# Side-chain replacements in a nanobody designed against a putative quinol monooxygenase

The target was a putative quinol monooxygenase from Aliamphritea, possibly a single domain of the full protein. The binding site comprised two helical stretches and an adjoining loop, and the binder was a 126-residue nanobody (VHH). All structures and outcomes described here were computed, and none was tested experimentally.

Target sequence: MAITRINQFQASSGNEENMQLFLLSLVPYISGSPGCISCEVLRNDDNPSQCIVLERWESKDAHRASVANFPQKDMHAAMVLFTTSPQGWYYSPVAEQAAI

Starting nanobody sequence: QVQLVESGGGLVQAGGSLRLSCAVSGRTFGLYIIGWFRQAPGKEREFVAGISWILGLTYVADSAKGRFTISRDNAKNSVYLQMDSLKPEDTALYYCAARGGFRGRPPIFEEDYDYWGQGTQVTVSS

Residues are numbered sequentially along each chain, not by an antibody scheme. On the target, the site ran from N18 to Y29 and from N69 to L81, with F70 and P71 in the loop. In the starting model, the binder's CDR2 touched both stretches, while F102 of CDR3 lay against target F22, S25, L26, F70 and D74. Replacements refer to the binder, and each variant was compared with the baseline, the best design up to that point.

## S52I/L57S

The CDR2 pair S52I/L57S was predicted to improve binding greatly. S52 had made no stable contact, whereas I52 rested against target D74. L57 had lain across target K73, D74 and A77, and the smaller S57 instead formed a hydrogen bond to D74. A hydroxyl plausibly suited this carboxylate better than a leucine did, although the two contributions were not separated. The variant became the baseline.

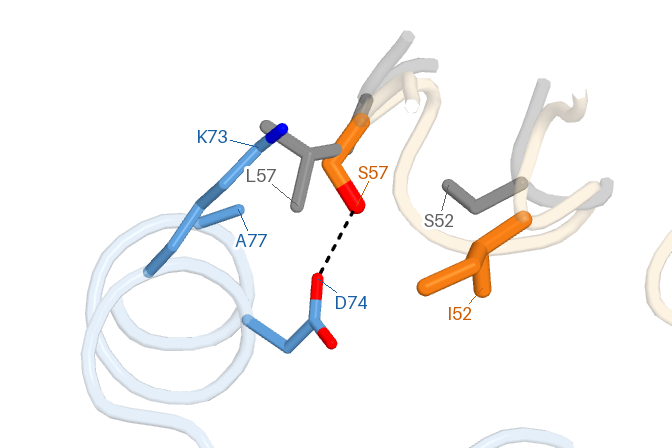
S52I/L57S beside target K73, D74 and A77, with old side chains in gray, new ones in orange and target residues in blue. Here and below, any dashes link polar atoms that lie close in one sampled model; the description keeps to bonds found in a majority of the models.

## Y59R

Y59R, also in CDR2, scored far below the baseline. Y59 had formed a hydrogen bond to target D74, and with arginine the complex could not be modelled reliably. Arginine can pair with aspartate, but it may have lacked the ring's fit or been repelled by nearby target K73.

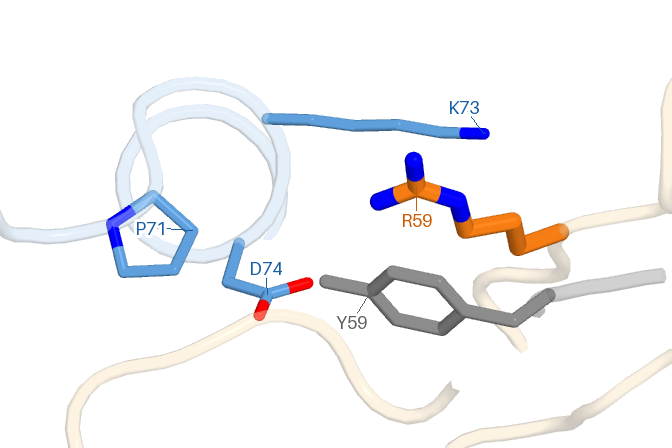
Y59R with target P71, K73 and D74.

## I33A/I54F

Combining I33A in CDR1 with I54F in CDR2 gave a much poorer predicted binder. I33 had no persistent target contact, while I54 had sat against target N18, L21 and F22. No dependable binding geometry emerged, and this variant alone could not show which replacement was responsible.

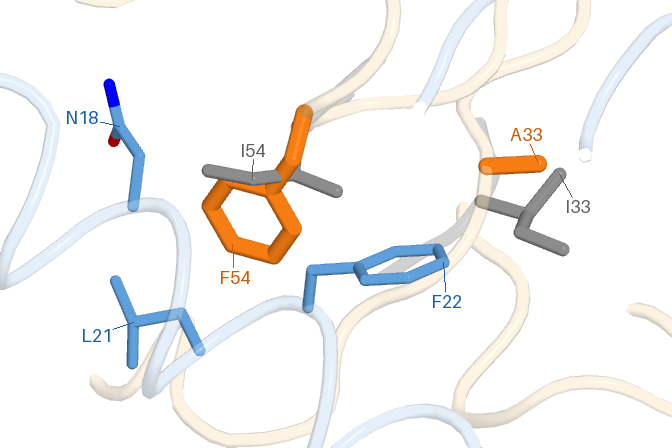
I33A/I54F with target N18, L21 and F22.

## T28F/F102Q

T28F/F102Q came out far behind in the prediction. T28, in CDR1, had not engaged the target. F102 had contacted target F22, S25, L26, F70 and D74, with backbone hydrogen bonds to S25 and Y29. The variant's placement was uncertain, and putting a polar amide into that largely hydrophobic patch was the likelier cause.

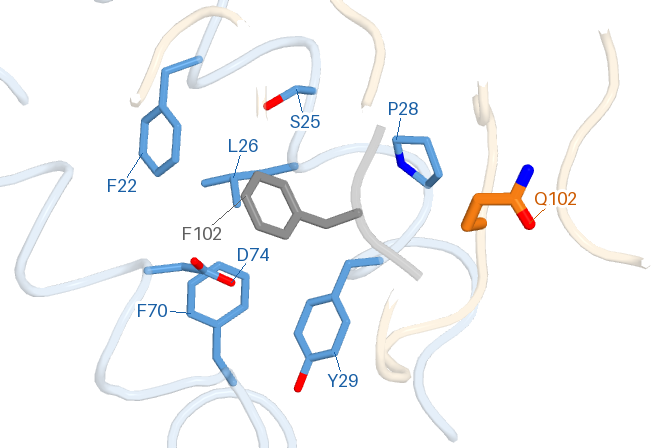
F102Q, with the variant superimposed on the earlier design's pose, near target F22, S25, L26, Y29 and F70.

## I54F

On its own, I54F was expected to hurt binding severely. Isoleucine's fit against target N18, L21 and F22 gave way to an unreliable model. The larger ring was therefore poorly tolerated in this background, even with I33 intact.

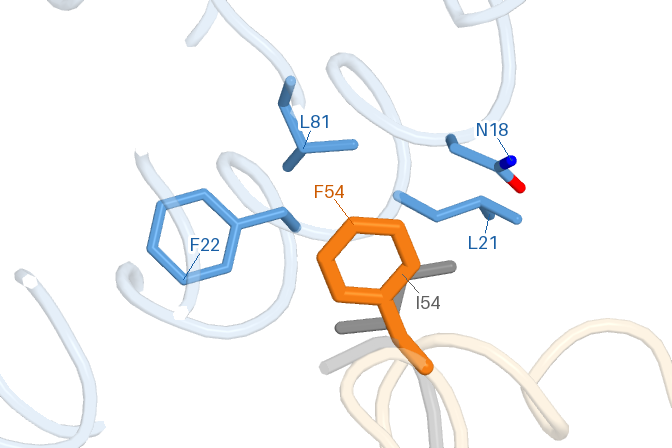
I54F with target N18, L21, F22 and L81.

## I33A

I33A alone scored below the baseline. Neither residue held a target contact, so the effect was probably indirect, through the support that this position gave the loops. Binder L31 lost target L21, L24 and S25, while F102 gained Y29 and P71, and binder P106 also reached P71.

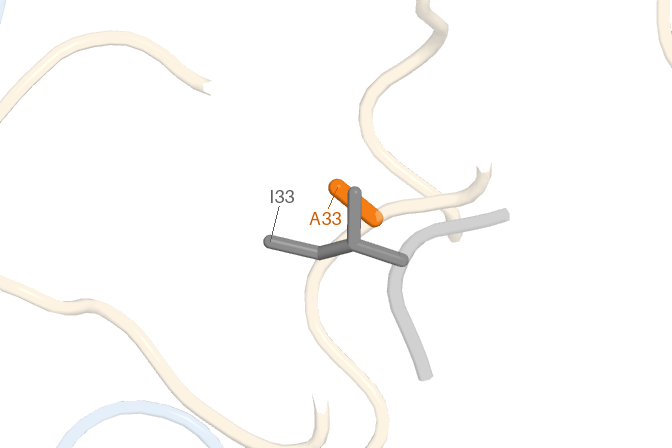
I33A, with no target residue near enough to be drawn.

## I33A/G100L

Pairing I33A with G100L in CDR3 left predicted binding essentially unchanged. G100 had grazed target P28, and neither L100 nor A33 made a lasting contact. Binder L31 again lost its packing, while binder F29, I54 and F102 gained target L24, L81 and Y29, respectively. G100L appeared to offset the cost of I33A, but the pair was not carried forward.

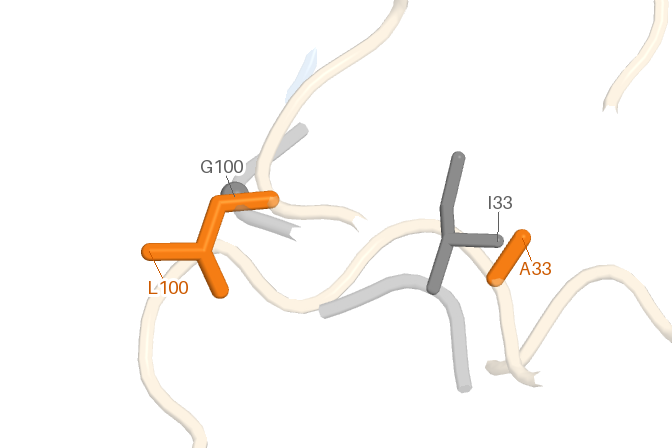
I33A/G100L, with no target residue within drawing distance.

## G101D/R103G

G101D/R103G, on either side of F102, was predicted to impair binding sharply. G101 had lightly touched target S25 and P28, and R103 had brushed P28 and Y29. The variant could not be placed with confidence. Moving a glycine and reversing the local charge may have disturbed the loop shape that presented F102.

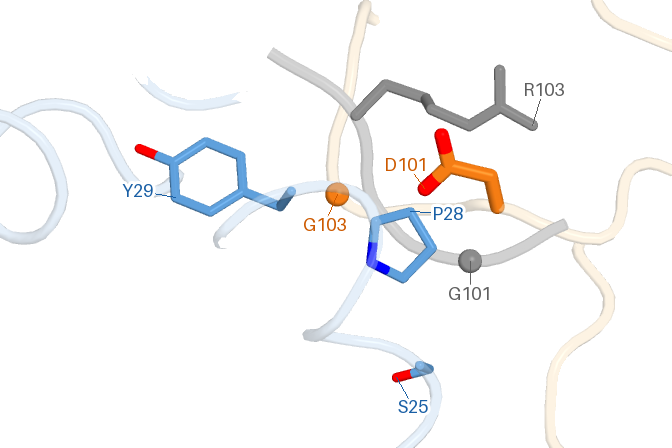
G101D/R103G with target S25, P28 and Y29.

## I33A/I54F/R99Q

I33A/I54F/R99Q came out ahead in the prediction. F54 kept isoleucine's partners, target N18, L21 and F22, and positions 33 and 99 remained out of steady contact. Binder L31 lost its packing, but binder F29 gained target L24, Y32 gained F70 and L55 gained L81.

Because I33A/I54F had fared so poorly, R99Q in CDR3 made the difference in this combination. Removing a long, charged side chain may have let the loops settle differently, although R99Q was never examined alone. All three replacements entered the baseline.

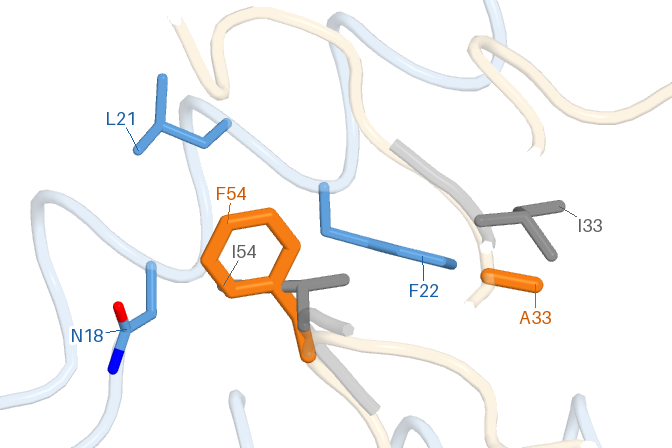
The I33A and I54F replacements of this variant, with target N18, L21 and F22.

## Y32N/F54T

Y32N/F54T was a poorer predicted binder than the new baseline. Y32, in CDR1, had packed against target F22, L26 and F70, whereas N32 only skimmed S25. T54 retained L21 and F22 but lost N18. Both replacements exchanged a ring for a small polar group, probably leaving hydrophobic target surface less well covered.

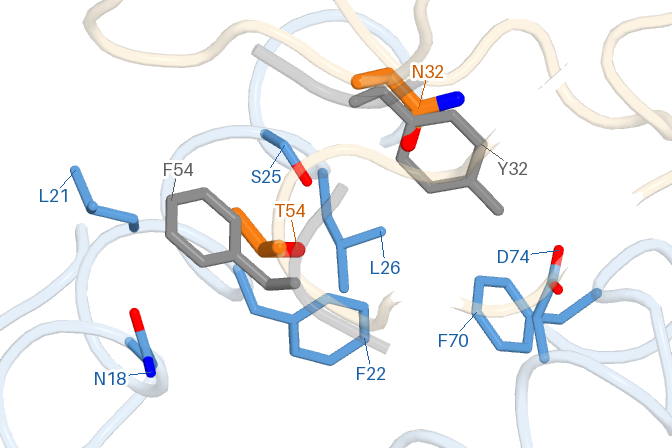
Y32N/F54T with target N18, L21, F22, S25, L26 and F70.

## L31Y/Y32F/F102I

L31Y/Y32F/F102I scored far below the baseline. L31 had only grazed target S25, but Y32 had covered F22, L26 and F70, and F102 had covered L26, Y29, F70 and P71. No trustworthy complex was obtained. A branched isoleucine may have been a poor substitute for the flat F102 ring, though the CDR1 changes could also have contributed.

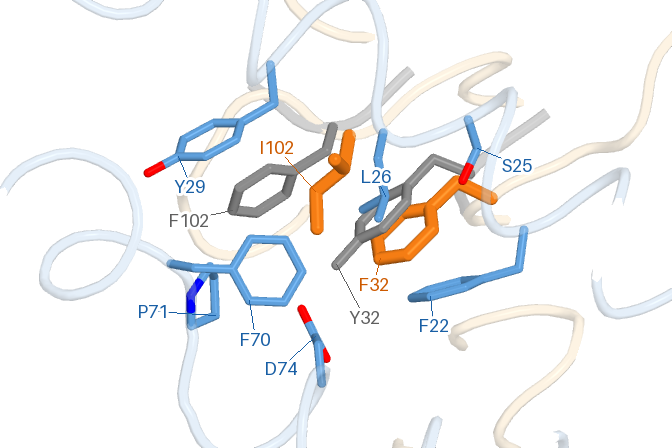
The Y32F and F102I replacements, with target F22, L26, Y29, F70 and P71.

## F102L

The single replacement F102L was expected to hurt binding greatly. F102 had combined its packing against target L26, Y29, F70 and P71 with a backbone hydrogen bond to S25, and leucine yielded no reliable arrangement. Hydrophobicity alone thus seemed insufficient, and the size and shape of the ring probably mattered.

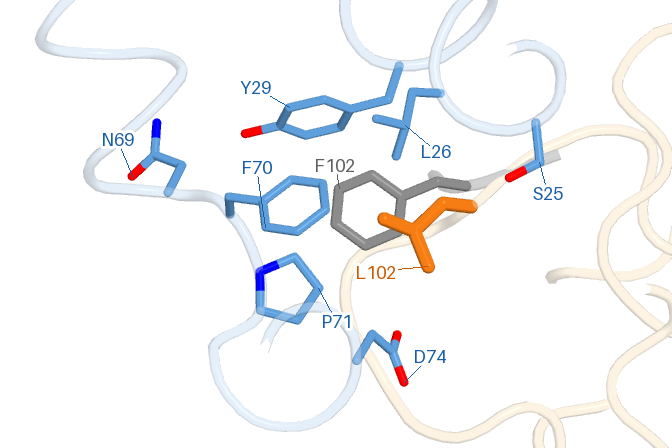
F102L with target S25, L26, Y29, F70 and P71.

## G30S/F54G

G30S/F54G came out behind in the prediction. S30, in CDR1, brushed target L24 as well as the S25 that glycine had grazed. The packing of F54 against target N18, L21 and F22 dwindled to faint contact with these residues and L81, and binder F29 lost target L24. Removal of the side chain at 54 was the more evident explanation, but it was not isolated.

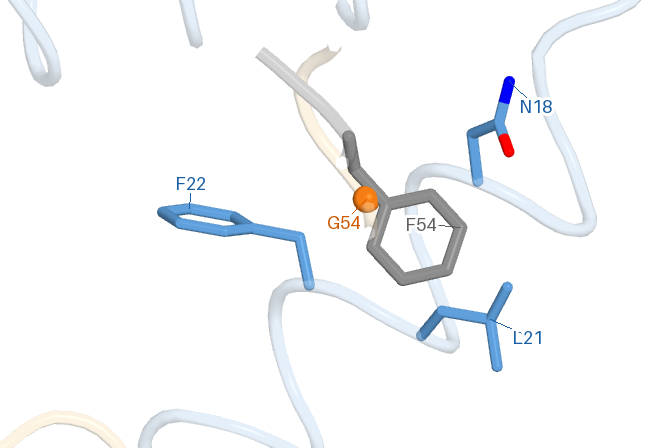
F54G with target N18, L21 and F22.

## Y32R/F102Y

Y32R/F102Y was predicted to impair binding substantially. R32 traded the packing against target F22, L26 and F70 for a salt bridge with D74. Y102 formed a hydrogen bond to S25 and kept L26, F70 and P71, adding packing on S25 and D74 but losing Y29. The nanobody shifted, and binder I52, F54 and L55 lost target D74, N18 and F22, respectively. The new polar interactions apparently did not compensate for the disrupted CDR1 and CDR2 packing.

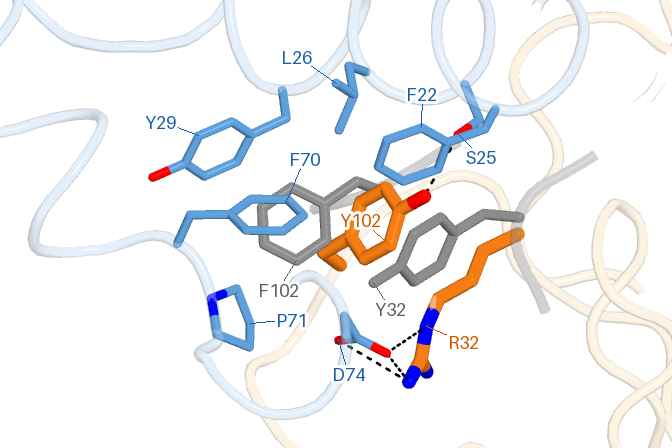
Y32R/F102Y with target F22, S25, L26, F70 and D74.

## G30F/L31W/Y32F

With G30F/L31W/Y32F in CDR1, the design scored below the baseline. F30 packed against target L24, S25 and P28, where glycine had only brushed S25. W31, like leucine, scarcely reached S25, and F32 kept L26 and F70 but lost F22. The added contacts brought no net benefit, perhaps because the bulky residues strained the loop.

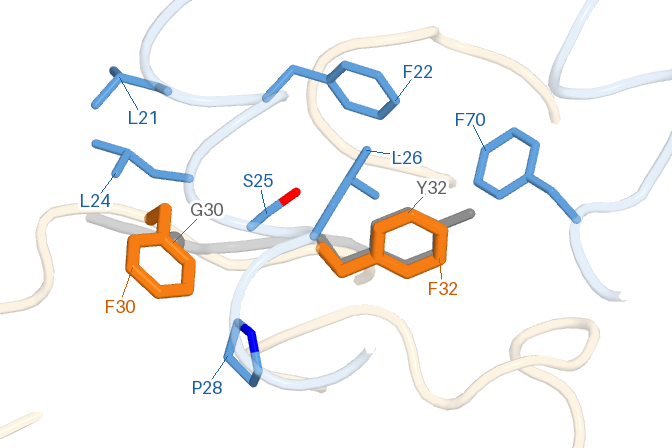
The G30F and Y32F replacements, with target F22, L24, S25, L26, P28 and F70.

## L55I

L55I, in CDR2, gave a better predicted binder. Isoleucine preserved leucine's contacts with target F22, D74, A78 and L81 and added A77. Branching closer to the backbone probably fitted this shallow, alanine-lined surface more closely. The replacement was added to the baseline.

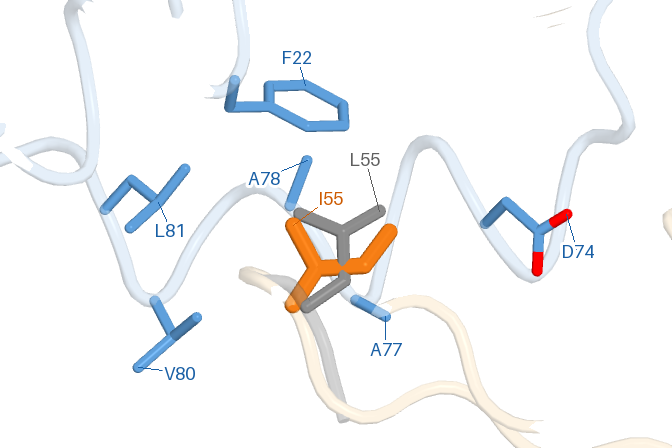
L55I with target F22, D74, A77, A78 and L81.

## Y59S/F102M

Y59S/F102M came out far behind in the prediction, and its position on the target was uncertain. Y59 had lain against target K73 and D74 while hydrogen bonding to D74, and serine was probably too short to do the same. Flexible methionine replaced the ring that had covered target L26, Y29, F70 and P71. Either change could have accounted for the result.

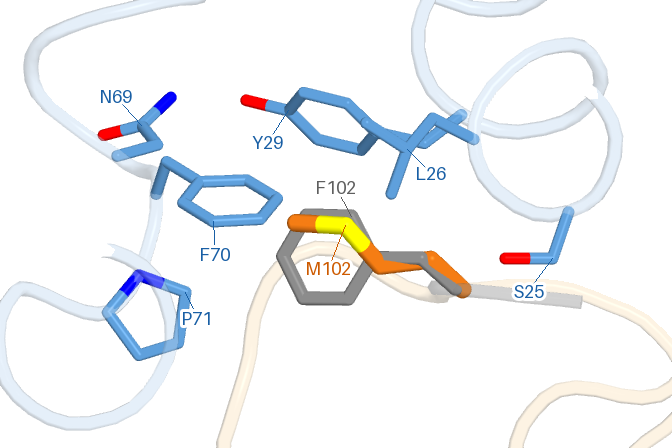
F102M with target S25, L26, Y29, F70 and P71.

## S57K/Y59S

S57K/Y59S was a much poorer predicted binder. Both original residues had formed hydrogen bonds to target D74, and Y59 had also packed against K73 and D74. The variant gave no credible model of the complex. Lysine evidently could not make up for these losses, possibly because its charge lay close to target K73.

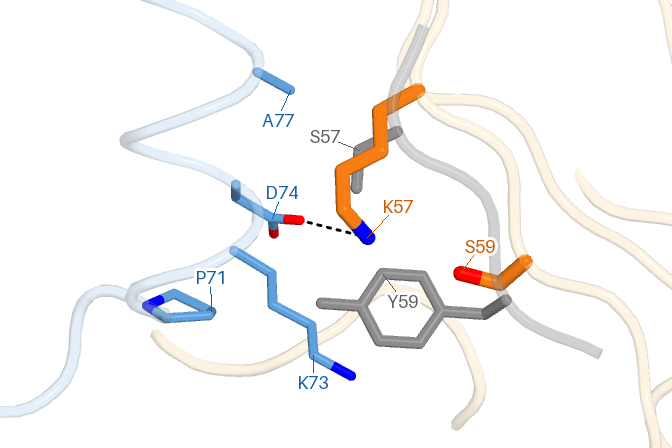
S57K/Y59S with target P71, K73, D74 and A77.

## The resulting design

The best design overall carried I33A/S52I/I54F/L55I/L57S/R99Q. It scored far above the starting nanobody, and its interface was predicted with confidence.

Final nanobody sequence: QVQLVESGGGLVQAGGSLRLSCAVSGRTFGLYAIGWFRQAPGKEREFVAGIIWFIGSTYVADSAKGRFTISRDNAKNSVYLQMDSLKPEDTALYYCAAQGGFRGRPPIFEEDYDYWGQGTQVTVSS

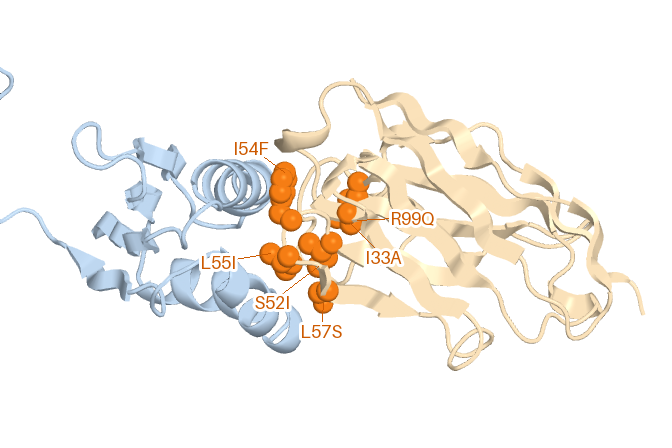
The whole final complex, with the target in pale blue, the binder in pale orange and the side chains that differ from the start as orange spheres.

## What the predictions favored

The predictions favored hydrophobic coverage of the target's helices and loop. Binder F102 packed against target L26, Y29, F70 and P71 and made a backbone hydrogen bond to S25, flanked by binder Y32 on S25, L26 and F70 and by P106 on P71. In CDR2, branched I55 suited the surface around target F22, A77, A78 and L81. F54 covered target N18, L21 and F22, but was favored only alongside I33A and R99Q, showing that residues without target contacts also mattered.

Around target D74, the preferred arrangement was neutral: hydroxyls from binder S57 and Y59, packing from I52, and a backbone hydrogen bond from T58 to neighboring target K73.

The changes to avoid were replacing F102 or Y59, introducing positive charge at 32, 57 or 59, shrinking 32 or 54, crowding CDR1 with large rings, and altering the residues flanking F102. Most of these were examined only in combination, so the firmest single-position evidence was for keeping F102 rather than leucine and Y59 rather than arginine, and for choosing isoleucine over leucine at 55.